# Fitting a nanobody to the acidic surface of an acyl carrier protein

This site on an acyl carrier protein from Bacteroidales mixes exposed hydrophobic side chains with aspartates and glutamates. A binder has to cover the greasy parts without stranding carboxylates away from water or a hydrogen-bond partner. All structures and outcomes here are computed, and none has been checked by experiment.

Target sequence: MNIQEQIKQIVAECLELDVNTLDCDQDFFDMDGYDSMRSVMILSKIEDTFDVIVPEEDIFDITNINQWVAEIEKIKG

Starting nanobody (VHH): QVQLVESGGGLVQAGGSLRLSCAASGITSDIIISGWYRQAPGKERELVAGINTAIGFIYYADSVKGRFTISRDNAKNTVYLQMNSLKPEDTAVYYCAARLSGSGTEDYWGQGTQVTVSS

The predicted pose of the binder on its target:
Amino acid sequence: MNIQEQIKQIVAECLELDVNTLDCDQDFFDMDGYDSMRSVMILSKIEDTFDVIVPEEDIFDITNINQWVAEIEKIKG
Amino acid sequence: QVQLVESGGGLVQAGGSLRLSCAASGITSDIIISGWYRQAPGKERELVAGINTAIGFIYYADSVKGRFTISRDNAKNTVYLQMNSLKPEDTAVYYCAARLSGSGTEDYWGQGTQVTVSS
């Protein structure tokens, strides 16, 4: 399972959405079920899933799934 | 056309305060990232404070934590930087930046406002 698919599943689980309906370029702010508590859950699950610590300055720029993908690829690459 | 206009800069003595404002006009969608950057002579531009509403995150650089506060008035599309306990090291041109919903990674920038802190 590639990084994008893993992140899509994390986001769908945390927001209680159907993974097949997710637009990886849609801003999280515009997704149903979004709130700040859920965004913290997403960060925590991403860090646990990929065994990484994401720098706070990098988190500042992330607004959608594909940007999370790019961040994880940068850290793992 | 999207424009960001900074105001509130000026000359202030060390220990003093300033409040910067960044008013956005011509916007076509919601602002999801608002940030204040600064650039001192001979230094690279650095992120000072920011709000990412897409993930509910507020960032402060270590050098300003406890002294600066970022806030936003969504109805006015205006972001503020309250700068307290100013030091000569805070002397810089301060720029605001914004990212709109749906724009991907495109950021808009203001032309900057000078903050000068004298000892």

Numbering runs sequentially along each chain and follows no antibody scheme.

## 1. F57L/D107Y

The binder's Phe57, in CDR2, lies against target Glu56, Ile59 and Phe60, while Asp107 in CDR3 has no steady partner. Predicted binding improves greatly over the start, making this mutant the running best.

Leu57 keeps the same neighbours, and Tyr107 hydrogen-bonds to target Asp61. Among other shifts, binder Ile55 reaches target Ile62, and binder Arg99 trades its salt bridge with Asp61 for a hydrogen bond to target Thr63. Removing a negative charge near an acidic surface plausibly helps, but neither mutation is tested alone.

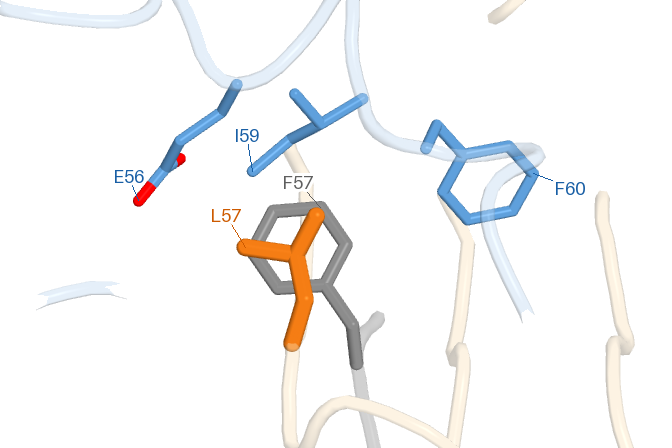
F57L beside target Glu56, Ile59 and Phe60, with the old side chain gray, the new one orange and target residues blue. Dashes in these pictures mark polar contacts in a single prediction; the description keeps to bonds found in a majority of the models.

## 2. S101D

Ser101 in CDR3 grazes target Asp27, Phe29 and Asp30. The modelled interface is far worse than that of the running best. The new carboxylate sits close to both target aspartates, so repulsion is the likely cause.

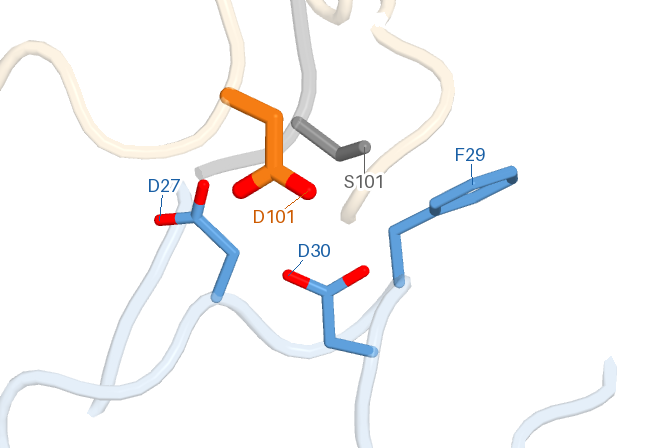
S101D with target Asp27, Phe29 and Asp30.

## 3. I51F/Y59A

In CDR2, Ile51 only brushes target Phe60, whereas Tyr59 rests on target Glu56, Glu57 and Phe60. This mutant is predicted to stick less well than the running best.

Phe51 remains peripheral, and Ala59 retains only Phe60. Losing the tyrosine's broad contact probably outweighs a new salt bridge from binder Lys65 to target Glu56, though I51F may contribute.

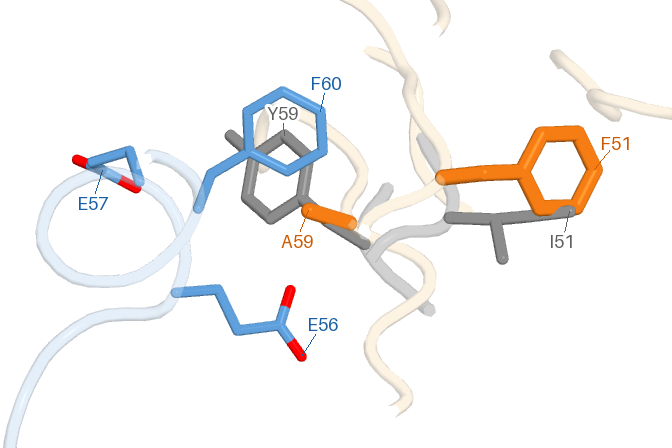
Y59A and I51F with target Glu56, Glu57 and Phe60.

## 4. N52T

Asn52 in CDR2 hydrogen-bonds to the backbone of target Phe60 and Ile62 and also leans on Phe60. Computed affinity drops sharply, and the binder can no longer be placed reliably. Threonine is shorter and branched, and presumably cannot reproduce the amide's backbone bonds.

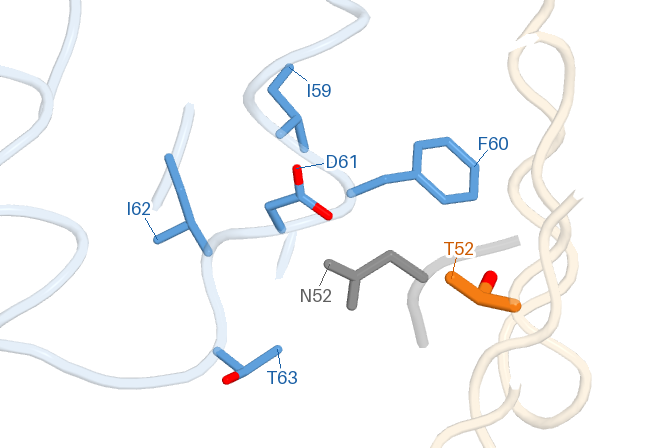
N52T with target Ile59 through Thr63.

## 5. S34T/I55V/G56N/S101R

Binder Ile55 nestles against target Phe28, Ile59 and Ile62. The other three make glancing contacts: Ser34 with target Phe60, Gly56 with target Ser39 and Val40, and Ser101 with target Asp27, Phe29 and Asp30. Following these mutations, predicted binding is much reduced.

Val55 keeps its partners and adds a backbone hydrogen bond to target Tyr34, Asn56 meets target Ser36, and Arg101 forms a salt bridge with target Asp30. Binder Asp30 loses target Phe29, which Arg101 now contacts. These mostly favorable contacts do not explain the drop.

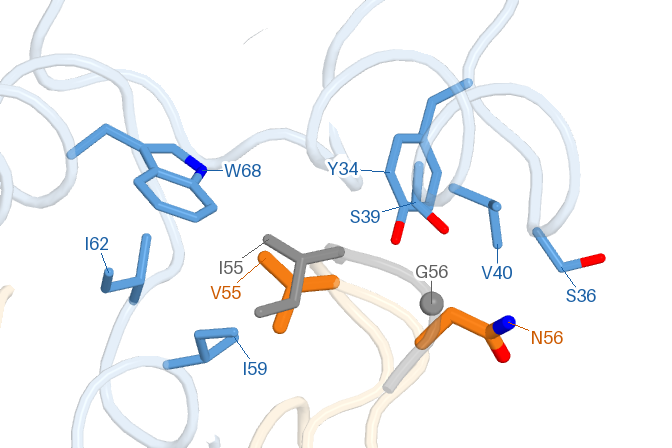
I55V and G56N with target Tyr34, Ser36, Ser39, Val40, Ile59 and Ile62.

## 6. R99K

Arg99 in CDR3 hydrogen-bonds to the target's Asp61 backbone and to Thr63, against which it also rests. With lysine in place, the binder is expected to hold more tightly, and R99K is carried forward.

Lys99 keeps only the Thr63 hydrogen bond, so no new contact accounts for the gain. A smaller side chain may simply be easier to accommodate.

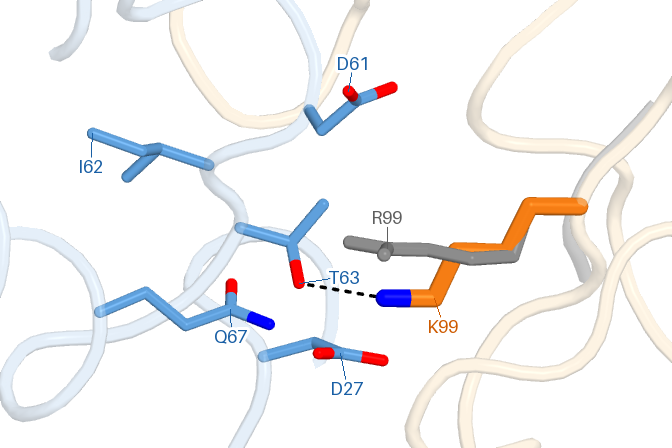
R99K with target Asp27, Asp61 and Thr63.

## 7. I51M/T53L/A54S/K99H

Binder Ile51 skims target Phe60, and the backbone of Thr53 bonds to target Tyr34. Binder Ala54 and Lys99 both meet target Thr63, the lysine through a hydrogen bond. Predicted binding improves, and all four mutations enter the running best.

Leu53 keeps the backbone bond and adds packing against target Phe29. Ser54 hydrogen-bonds to target Asp27 and contacts Phe28 as well as Thr63. Met51 and His99 touch only lightly, while binder Ile32 loses Thr63 and binder Gly102 loses its bond to Asp27. Positions 53 and 54 look like the source of the gain, pairing a hydrophobe with a ring and a hydroxyl with a carboxylate, but neither is isolated.

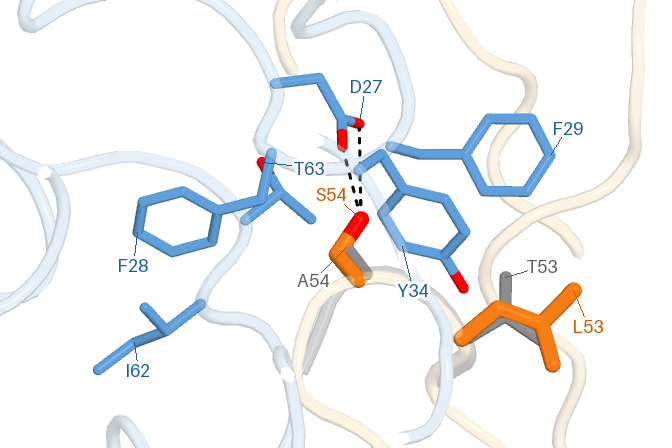
A54S and T53L with target Asp27, Phe28, Phe29, Tyr34 and Thr63.

## 8. G56K

Gly56 in CDR2 just reaches target Val40. The computed interface falls far below that of the running best. Lys56 lies against target Ser36, Ser39 and Val40, so added contact is not enough. The loop may need glycine's backbone freedom or its lack of bulk.

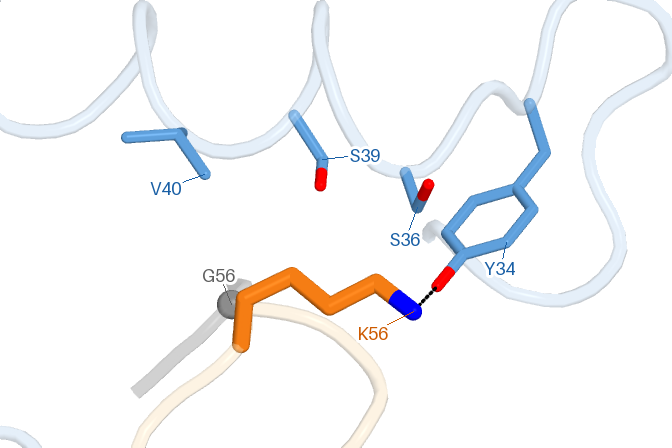
G56K with target Tyr34, Ser36, Ser39 and Val40.

## 9. D30Y/N52L/L57F/Y59F

Binder Asp30 in CDR1 rests on target Phe29, and Asn52 bonds to the target backbone. Between them, binder Leu57 and Tyr59 cover target Glu56, Glu57, Ile59 and Phe60. The mutant is predicted to stick far worse than the running best, with no dependable docking geometry. Leucine cannot make Asn52's hydrogen bonds, which makes N52L the leading suspect given mutant 4.

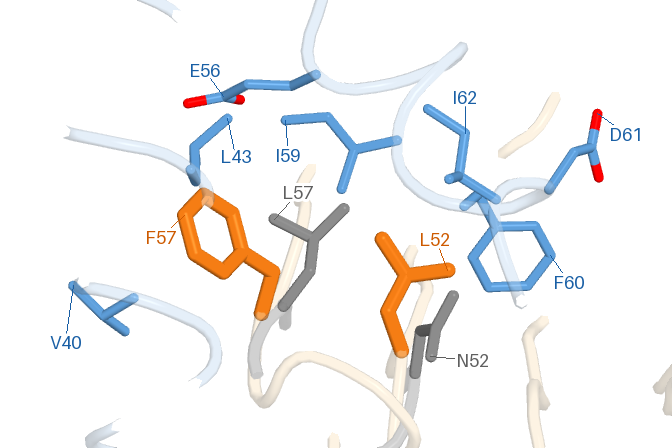
N52L and L57F with target Glu56, Ile59, Phe60 and Ile62.

## 10. G35Y/N52W/I55F/L57M

Binder Gly35 has no lasting target contact, while Asn52, Ile55 and Leu57 of CDR2 engage the target patch around Phe28, Ile59, Phe60 and Ile62. Expected affinity worsens greatly, and the arrangement of the complex is uncertain. Three new aromatic rings could crowd the fold or the interface, and the Asn52 amide is again missing.

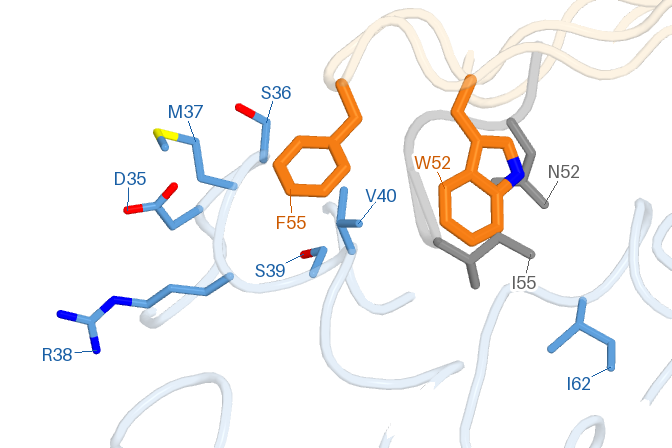
N52W and I55F laid onto the earlier design's pose, with target Asp35 through Val40 and Ile62.

## 11. D30I/S54A

Binder Asp30 contacts target Phe29, and binder Ser54 bonds to target Asp27 while touching Phe28 and Thr63. After these mutations, modelled binding is strongly reduced.

Ile30 still meets Phe29, but Ala54 keeps only Thr63. The lost serine contacts offer one explanation, although replacing a polar CDR1 residue could also matter.

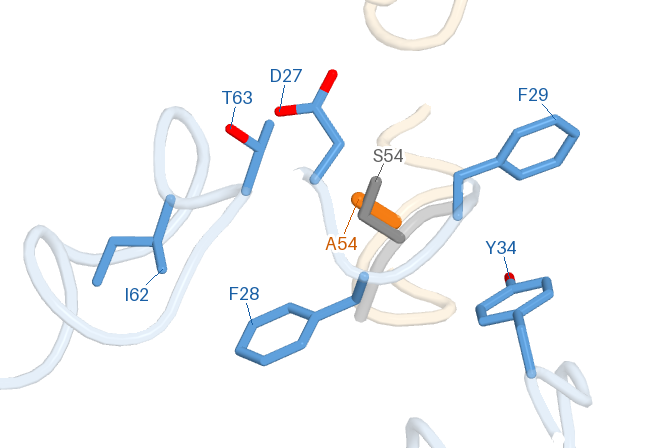
S54A with target Asp27, Phe28 and Thr63.

## 12. G56P/S101Y/T105I/Y107S

Three of these binder residues make only light contact: Gly56 with target Val40, Ser101 with target Phe29 and Asp30, and Thr105 with target Gln67. Tyr107 hydrogen-bonds to target Asp61. Once mutated, the binder is predicted to hold far more loosely, and no trustworthy pose emerges. Proline may distort CDR2 and serine may fall short of Asp61, but the effects cannot be separated.

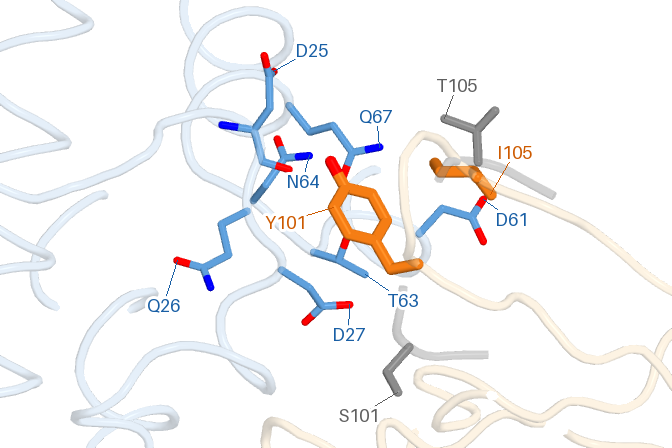
S101Y and T105I laid onto the earlier design's pose, with target Asp27, Asp61, Thr63 and Gln67.

## 13. S54A/L57V

Binder Ser54 engages target Asp27, Phe28 and Thr63, and binder Leu57 spans target Glu56, Ile59 and Phe60. Predicted binding deteriorates severely.

Ala54 still packs but cannot bond to Asp27. Val57 reaches only Glu56, and binder Tyr59 also loses Phe60. Valine seems too short to cover the hydrophobic patch, though S54A, shared with mutant 11, may bear part of the cost.

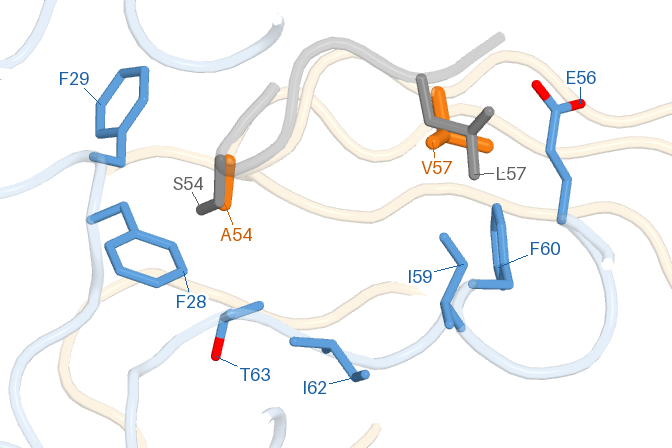
S54A and L57V with target Phe28, Glu56, Ile59, Phe60 and Thr63.

## 14. H99K

His99 in CDR3 sits at the fringe of target Asp27 and Thr63. The modelled interface is about equal to that of the running best, so histidine stays.

Lys99 only grazes Thr63. Binder Ile32 regains Thr63, and Asp27 takes a hydrogen bond from the binder's Gly102 backbone instead of Ser54, perhaps an even trade. This suggests that K99H contributes little to mutant 7.

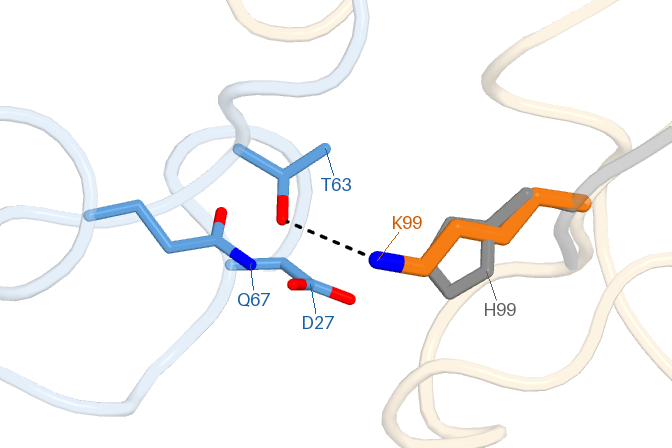
H99K with target Asp27, Thr63 and Gln67.

## 15. G56D/L57Q

Binder Gly56 brushes target Val40, and neighbouring Leu57 covers target Glu56, Ile59 and Phe60. This mutant is expected to stick much less well than the running best, and its placement is unresolved. Both mutations are plausible liabilities: one swaps glycine for an acid near an acidic protein, and the other offers a polar amide to a greasy patch.

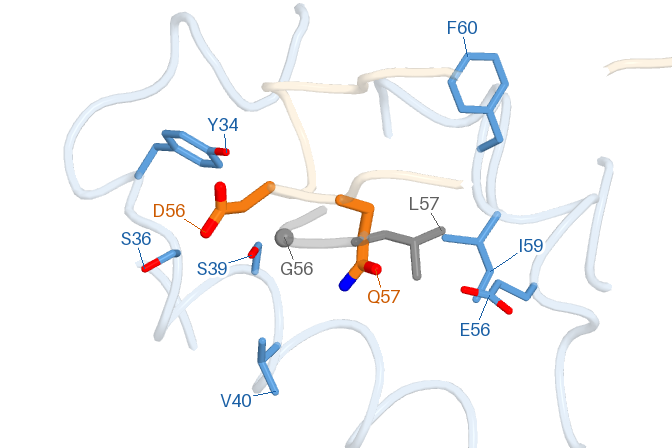
L57Q and G56D with target Ser39, Val40, Glu56, Ile59 and Phe60.

## 16. G50I/L53V/S54D/Y107F

Binder Gly50 scarcely meets target Phe60, and Leu53 engages target Phe29 and Tyr34. Binder Ser54 and Tyr107 bond to target Asp27 and Asp61, respectively. Computed affinity falls steeply, leaving no reliable structure to inspect. Asp54 could repel Asp27, Phe107 lacks a hydroxyl to donate, and Ile50 may be too bulky.

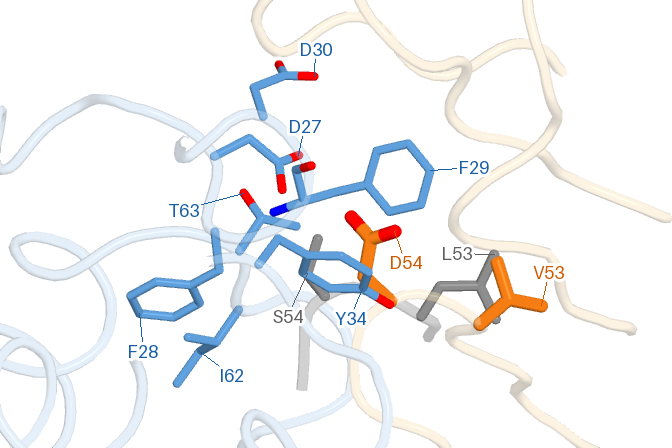
S54D and L53V laid onto the earlier design's pose, with target Asp27 through Asp30 and Tyr34.

## 17. G50M

Gly50, at the base of CDR2, has only marginal contact with target Phe60. Following G50M, predicted binding is greatly reduced.

Met50 presses against Phe60, but binder Ile33 loses that ring and Tyr107 loses its bond to target Asp61. Glycine probably leaves the space that Phe60 needs to settle in.

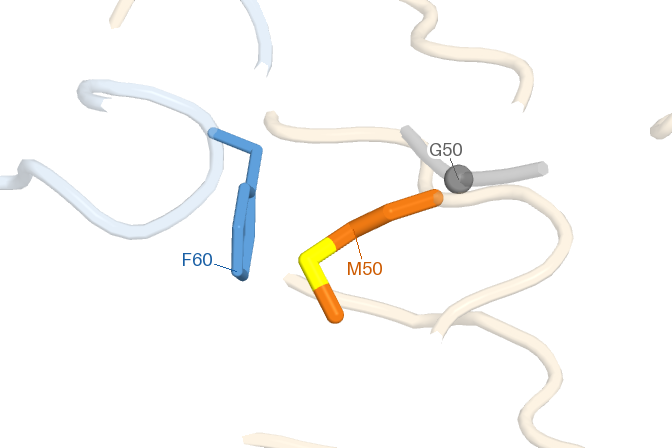
G50M with target Phe60.

## The overall best and what the target wants

Mutant 7 ranks best overall, with predicted binding far better than the start. It carries I51M/T53L/A54S/F57L/R99H/D107Y.

Final sequence: QVQLVESGGGLVQAGGSLRLSCAASGITSDIIISGWYRQAPGKERELVAGMNLSIGLIYYADSVKGRFTISRDNAKNTVYLQMNSLKPEDTAVYYCAAHLSGSGTEYYWGQGTQVTVSS

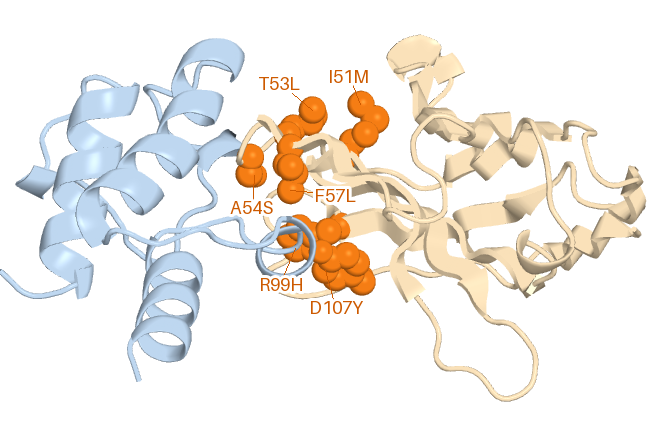
The final complex, with the target pale blue, the binder pale orange and side chains that differ from the start as orange spheres.

The predictions favor an interface built around CDR2, with Asn52 bonding to the target backbone. Aliphatic side chains suit the target's hydrophobic patches: binder Leu53 on Phe29, Ile55 on Phe28, Ile59 and Ile62, and Leu57 on Ile59 and Phe60. Binder Ile33, Leu47 and Tyr59 complete the setting for Phe60. Neutral hydroxyls at binder positions 54 and 107 appear to suit target Asp27 and Asp61, while position 99 accepts lysine or histidine. The evidence for positions 53, 54, 55, 57, 59 and 107 comes only from combined mutations.

Single mutations give the clearest warnings. The predictions favor keeping asparagine at binder position 52, keeping an acid out of position 101, and leaving Gly50 and Gly56 alone, even where a longer side chain would touch more of the target.